# Shaping a minibinder against a Bacteroidota PIN domain

The target was a PIN domain-containing protein from Bacteroidota, possibly just one domain of the full protein. Its binding site spanned several helices and loops, mixing hydrophobic side chains with charged and polar ones.

Target sequence: MNYLLDTHYLLWTIADTKKISKKTKDIITNSENTIIISSISFWVISGLAIEDIPQICTQMGFYIEPLSHTDSITYHHLKPDYHKDPFDKMLIWQALCNNYTLVTNDEKIKQYKALGLKIL

Starting binder, 93 residues: NIFEFLELLDELSLEEIIKLLKKIIKISKNPKKAKKAKKKIKKVKKEMKKDKKMDEIERILYFIDIKSAIISVMRGDGIDFSVESLKKLIKLQ

Predicted complex (target, then binder):
């Protein structure tokens, strides 16, 4: 299955694995699953000069997903606006467009299940 | 594998992982990467002094900086990312 990590789960996976349940760790480490990291998450954390994170993701076997121009131009179709954060909404839109399961504990993001968003 | 290596590093405090990087620098055969890693230690320690209370994201980012330096020096020295290598480096109980 294809799992997109939100930005918090990316950071927890790399640097604070105690924050992640055993179930989610088993999913992330299962070689049958594809773990996707959005370039949006790198942009969100880029102000902290941590340019080595993409290399760590590659070493862990994660797939780095760029933000395509197609997803960028169609993003305005994400309605209703349950969530105010544009970066989280971009992650939600990428997950919907690509049929990824979004790994998140954000309660506002869970409202997007009504639009068919799969959440772990 | 590298996930297990990173997971074991998460058992360390920020002070402990900085100490580990200092040990790795001392035995490193790659002076360029060792010098870059020393600069990362100085940067992180300076930022830690400014913070009365470090928020969760800042702590994670400091851990990532130190972890990436560990990975960089170990890779430059041809050291594998195994539980055995980590135990050697930190002398786990």

The binder's N-terminal loop and helix 1 faced target Thr17, Lys25 and Met60, while its helix 4 ran past target Leu11, Ala15, Leu48 and Asp52. A script chose the edits, each made on the running best and compared with it. None of these binders was made or tested, so every structure and outcome here is computed rather than measured.

## Helices 1 and 4

Step 1 was E7Q, and its predicted effect on binding was unfavorable. Binder Glu7, on helix 1, had formed a salt bridge with target Lys25. With glutamine, similar in size but uncharged, the binder could not be placed reliably, suggesting that the charge mattered.

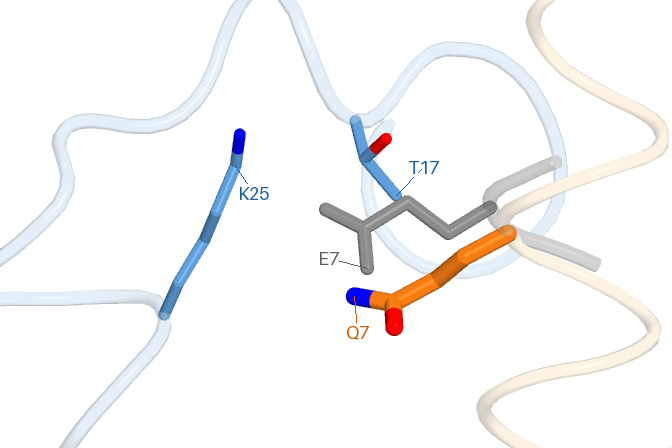
E7Q beside target Thr17 and Lys25, with the old side chain in gray, the new one in orange and the target's residues in blue. Dashes in these pictures mark polar contacts in a single prediction; the discussion ignores those that don't recur across predictions.

In step 2, the L61A variant showed essentially unchanged predicted binding. Binder Leu61, on helix 4, had rested against target Leu48 and Ile50, which alanine only grazed, while binder Arg75 picked up target Gln55. The leucine's bulk seemed dispensable, but the starting design remained the running best.

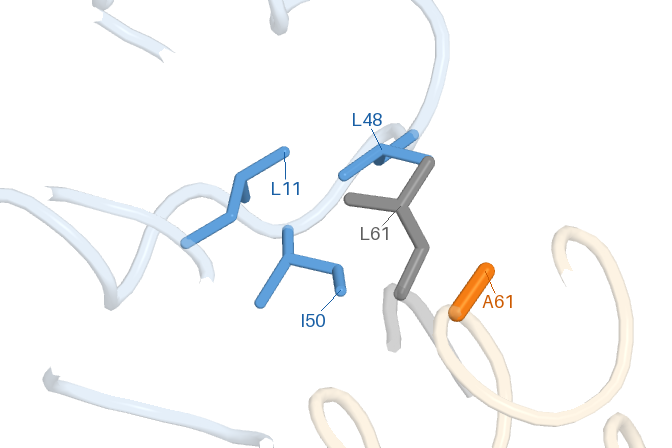
L61A with target Leu11, Leu48 and Ile50.

Step 3, I64L, underperformed the running best in modelled binding. Binder Ile64, on helix 4, had nestled among target Ile14, Ala15 and Ile53, and leucine left the binding mode uncertain. Since the two differ only in branching, this hydrophobic patch probably selects for shape.

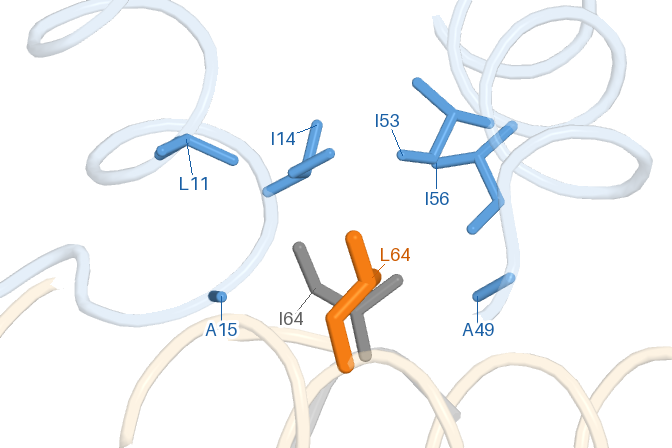
I64L among target Ile14, Ala15 and Ile53.

## The patches around target Met60 and Trp12

Step 4, I2F, was flagged for a large predicted affinity gain. In the binder's N-terminal loop, Ile2 had touched target Gln59 and Met60. Phenylalanine kept both and reached target Ile56, its broad ring plausibly covering more hydrophobic surface. Elsewhere, binder Ile57 and Phe63 met target Leu11 and Ala15, respectively, while binder Phe3 and Arg75 lost some packing. This became the running best.

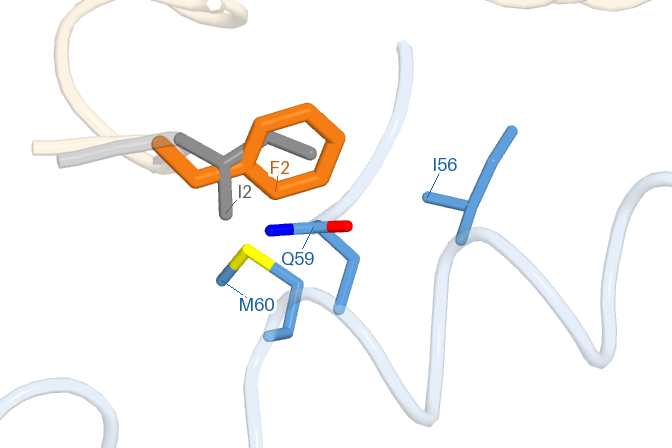
I2F against target Ile56, Gln59 and Met60.

With E56L in step 5, computed affinity fell far below the running best. Binder Glu56, on helix 4, had hydrogen-bonded to target Trp12 and paired with Lys19, despite lying near the like-charged Asp16. Leucine can do neither, which likely explains why no dependable complex emerged.

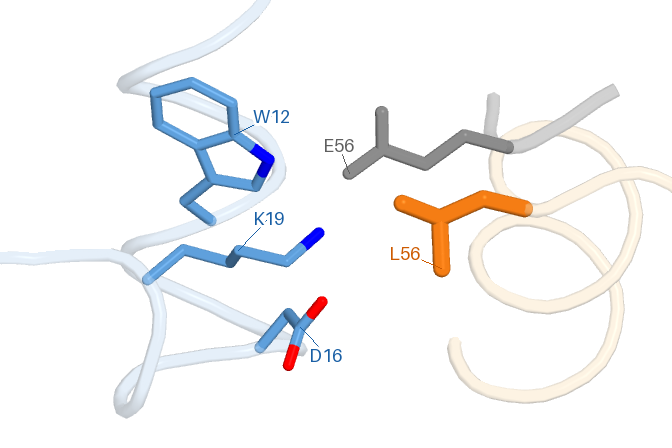
The E56L variant laid onto the earlier design's pose, with target Trp12, Asp16 and Lys19.

Step 6, I60S, had an unfavorable predicted effect. Binder Ile60, on helix 4, had only brushed target Leu11, Trp12, Ala15 and Asp16. Serine made no lasting contact, and binder Phe63 came away from target Ala15. Even that light hydrophobic cover may have been useful.

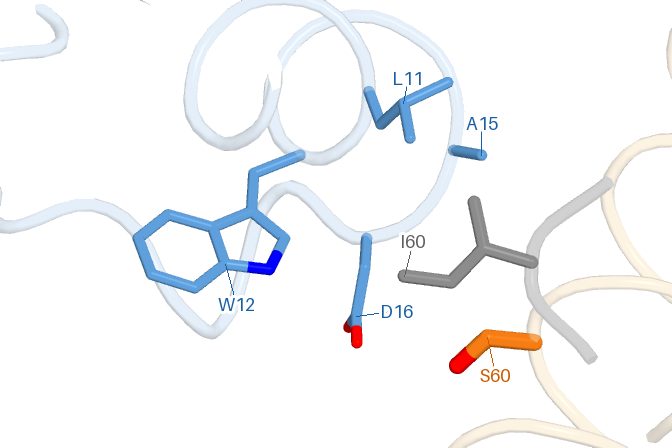
I60S near target Leu11, Trp12, Ala15 and Asp16.

In step 7, the L6F variant showed far poorer predicted binding. Binder Leu6, on helix 1, had leaned on target Met60, and with phenylalanine the binder's placement became doubtful. The space beside that methionine may be too tight for a ring at this position.

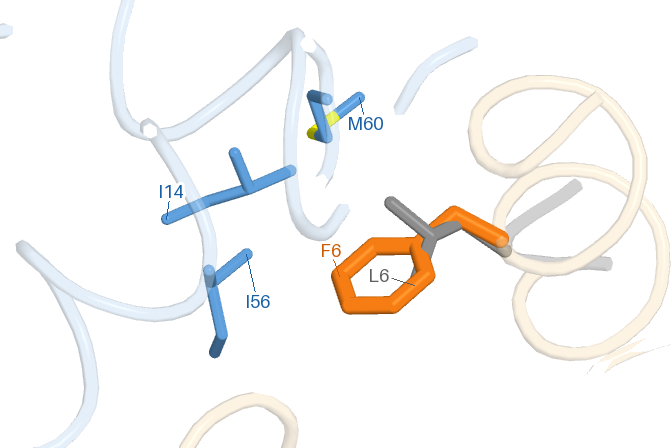
L6F with target Ile14, Ile56 and Met60.

Step 8, F3L, trailed the running best by a wide margin in modelled binding. Binder Phe3, on helix 1, had spread across target Thr17, Lys25, Thr29 and Met60. The leucine variant settled into no trustworthy arrangement, perhaps because the smaller side chain could not span that surface.

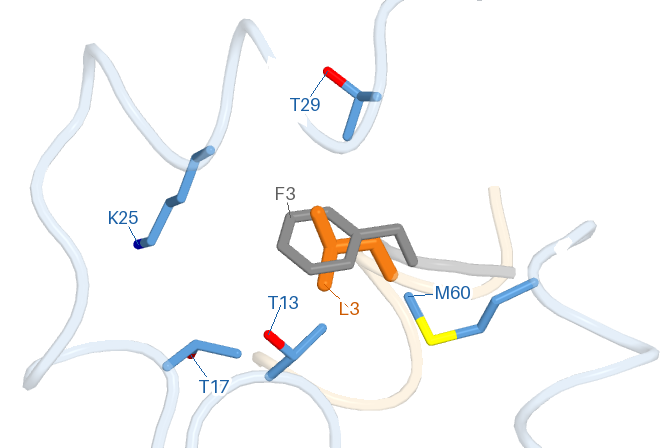
F3L facing target Thr17, Lys25, Thr29 and Met60.

## Target Asp52 and the stretch from Leu11 to Lys19

Step 9, K40R, registered as a possible no-op for predicted affinity. On binder helix 3, arginine preserved the salt bridge that Lys40 had made with target Asp52, so either positive side chain appeared to serve. Some packing shifted elsewhere, and the running best kept its lysine.

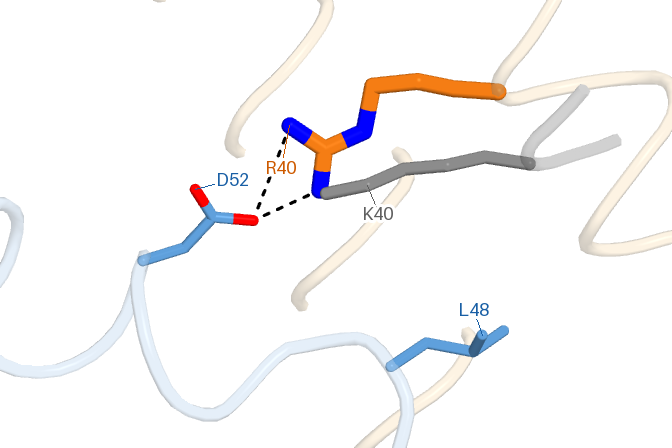
K40R with target Leu48 and Asp52.

Under I60F in step 10, expected affinity dropped sharply. Where binder Ile60 had skimmed target Leu11, Trp12, Ala15 and Asp16, phenylalanine yielded no convincing complex. Taken with the serine result, this suggests room for a medium hydrophobic side chain but not a bulky ring.

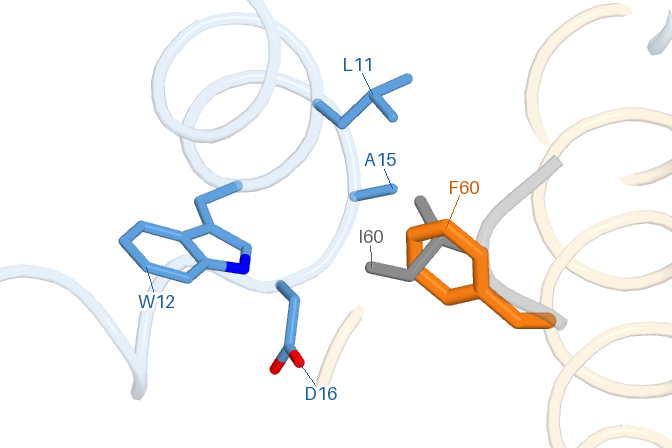
I60F near target Leu11, Trp12, Ala15 and Asp16.

The predicted effect of step 11, D10I, was strongly unfavorable. Binder Asp10, on helix 1, had touched target Ala15 and hydrogen-bonded to the backbone of Asp16 and Thr17, as well as the Thr17 side chain. Isoleucine left the docking unresolved, probably because it offers those polar groups no partner.

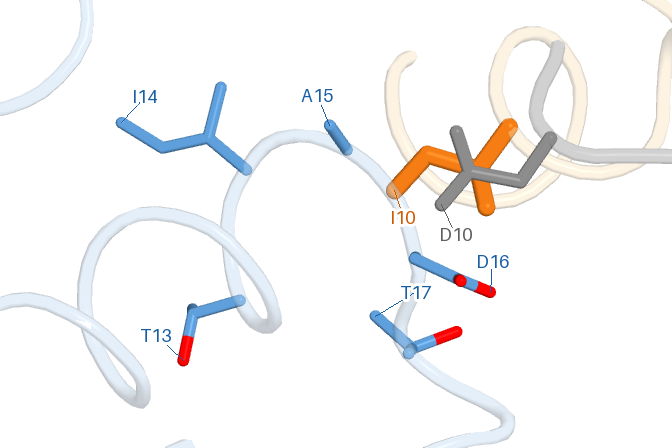
D10I beside target Ala15, Asp16 and Thr17.

In step 12, the E56D variant showed about the same predicted binding. The shorter aspartate kept the salt bridge to target Lys19, losing both the Trp12 hydrogen bond and the close approach to Asp16. Read alongside E56L, this points to negative charge as the important feature. The binder's glutamate stayed.

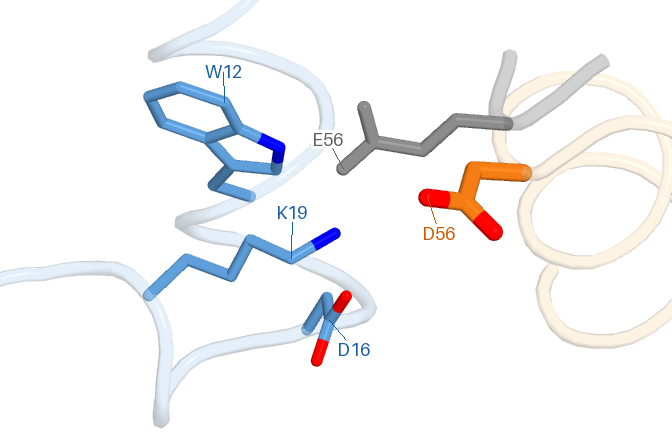
E56D with target Trp12, Asp16 and Lys19.

Step 13, K67Y, outperformed the running best in modelled binding and replaced it. Binder Lys67, on helix 4, had hydrogen-bonded to the backbone of target Ile14. Tyrosine instead lay against Ile14 and Ala15, a nonpolar surface that plausibly suits a ring. The gain came even though binder Asp10 lost its hydrogen bond to the target Asp16 backbone, and both it and binder Phe63 left target Ala15.

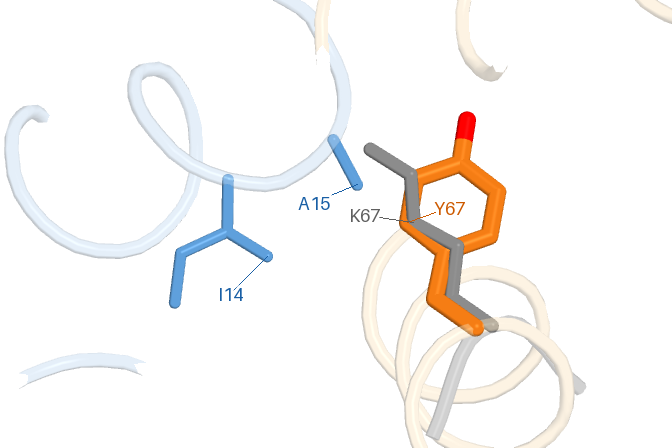
K67Y against target Ile14 and Ala15.

## Helices 4 and 5

Step 14, L86A, was flagged for a large predicted affinity loss. Neither leucine nor alanine at this spot on binder helix 5 touched the target consistently, so direct contacts do not explain it. Binder Arg59 lost a salt bridge to target Asp16 and binder Tyr62 left target Leu48, hinting that Leu86 supported the binder's own fold.

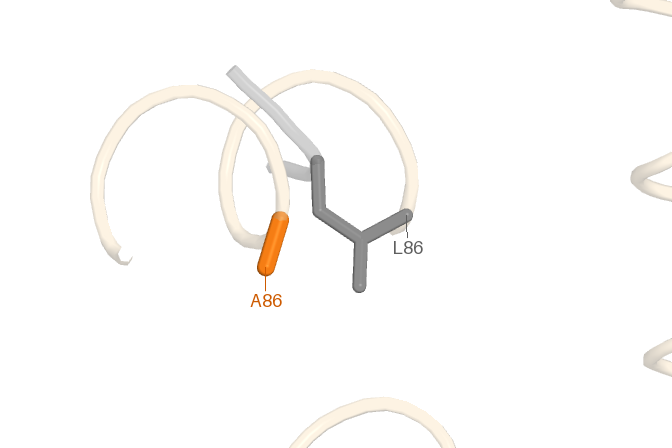
L86A, with no target residue close enough to be drawn.

After L61F in step 15, computed affinity was diminished. Binder Leu61, by then resting on target Ile45, gave way to a ring that touched Leu11, Ile45, Ser46 and Gly47. Given that alanine had been tolerated earlier, extra bulk probably crowded this loop region.

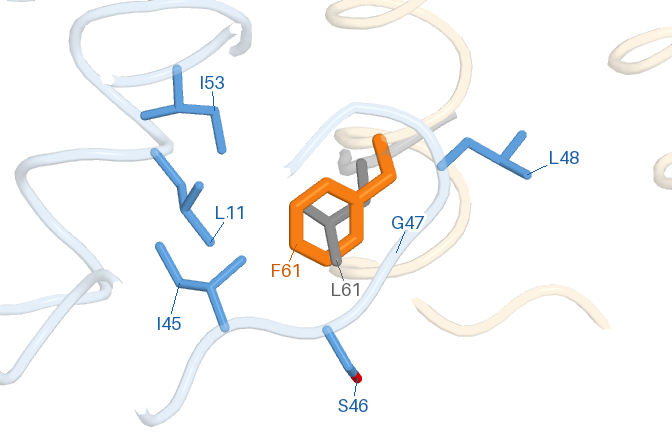
L61F among target Leu11, Ile45, Ser46 and Gly47.

Step 16, S72D, was neutral for predicted binding and was not kept. Neither serine nor aspartate at this position on binder helix 4 engaged the target steadily, so the added charge presumably had little to act on.

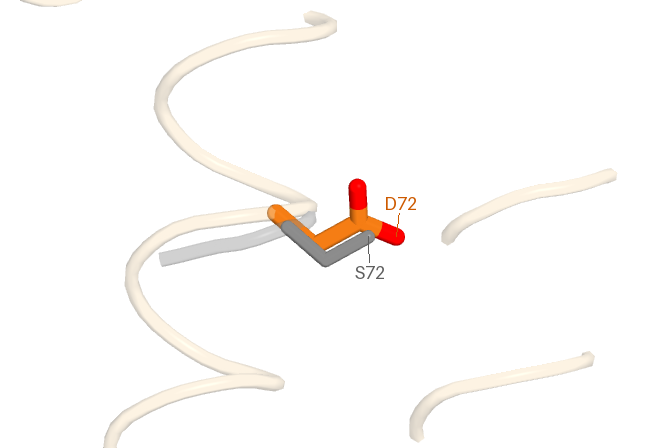
S72D, with no target residue near enough to appear.

In step 17, the R75Q variant showed little change in expected binding. Binder Arg75, on helix 4, had hydrogen-bonded to target Gln59, whereas glutamine found no stable partner. That bond apparently contributed little, though the running best retained arginine.

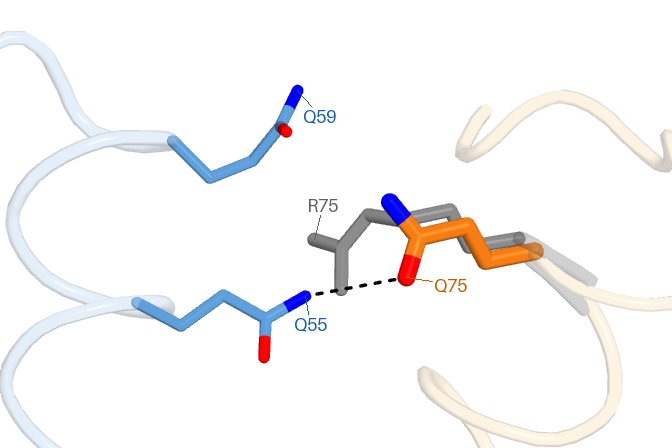
R75Q near target Gln55 and Gln59.

Step 18, D65V, surpassed the running best in modelled binding and was kept. Binder Asp65, on helix 4, had pressed against target Leu48 while sitting near the negative Asp52. Valine held onto Leu48 and added Ala49, likely helping both by removing repulsion and by matching a hydrophobic surface.

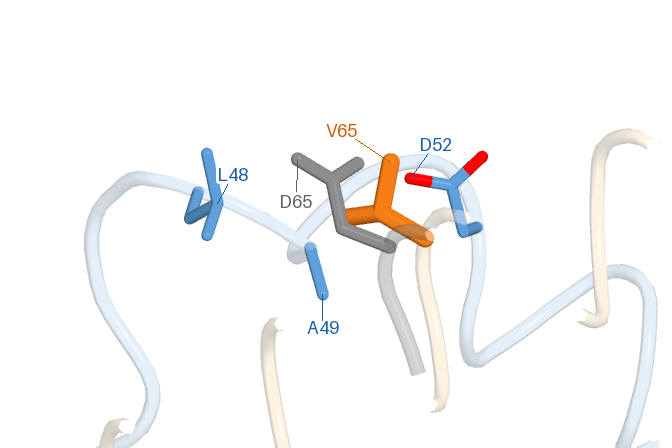
D65V with target Leu48, Ala49 and Asp52.

## The whole interface

The best design overall carried I2F + K67Y + D65V. It was predicted to bind far better than the start, with a confidently modelled interface.

Final binder: NFFEFLELLDELSLEEIIKLLKKIIKISKNPKKAKKAKKKIKKVKKEMKKDKKMDEIERILYFIVIYSAIISVMRGDGIDFSVESLKKLIKLQ

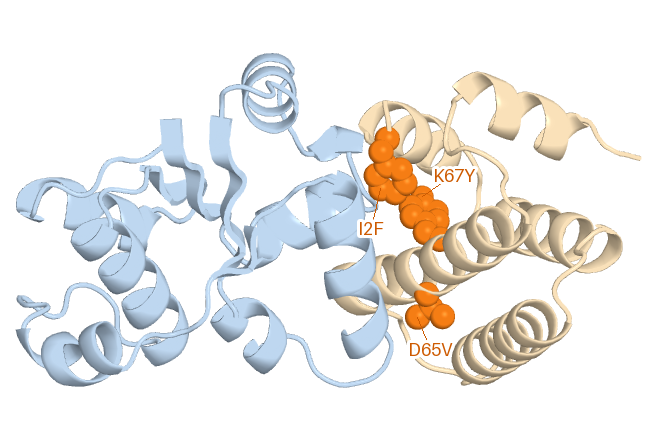
The whole final complex, target in pale blue and binder in pale orange, with the side chains that differ from the start as orange spheres.

## What this target wants

The predictions favor hydrophobic cover with a specific shape at each position. Around target Met60, that means phenylalanine at binder positions 2 and 3, but leucine at 6. Along binder helix 4, they favor isoleucine at 60 and 64, valine at 65 against target Leu48 and Ala49, and tyrosine at 67 over target Ile14 and Ala15.

They also favor keeping the polar anchors: binder Glu7 opposite target Lys25, binder Asp10 at target Thr17, and an acidic residue at binder position 56 facing target Lys19. Lysine or arginine at binder position 40 can pair with target Asp52, and positions 72 and 75 look more forgiving.

The predictions argue against stripping the charge from binder positions 7, 10 or 56, placing phenylalanine at 6, 60 or 61, or leaving an aspartate at 65 next to target Asp52. They also disfavor trimming binder Leu86, which seems to matter without making any steady contact with the target.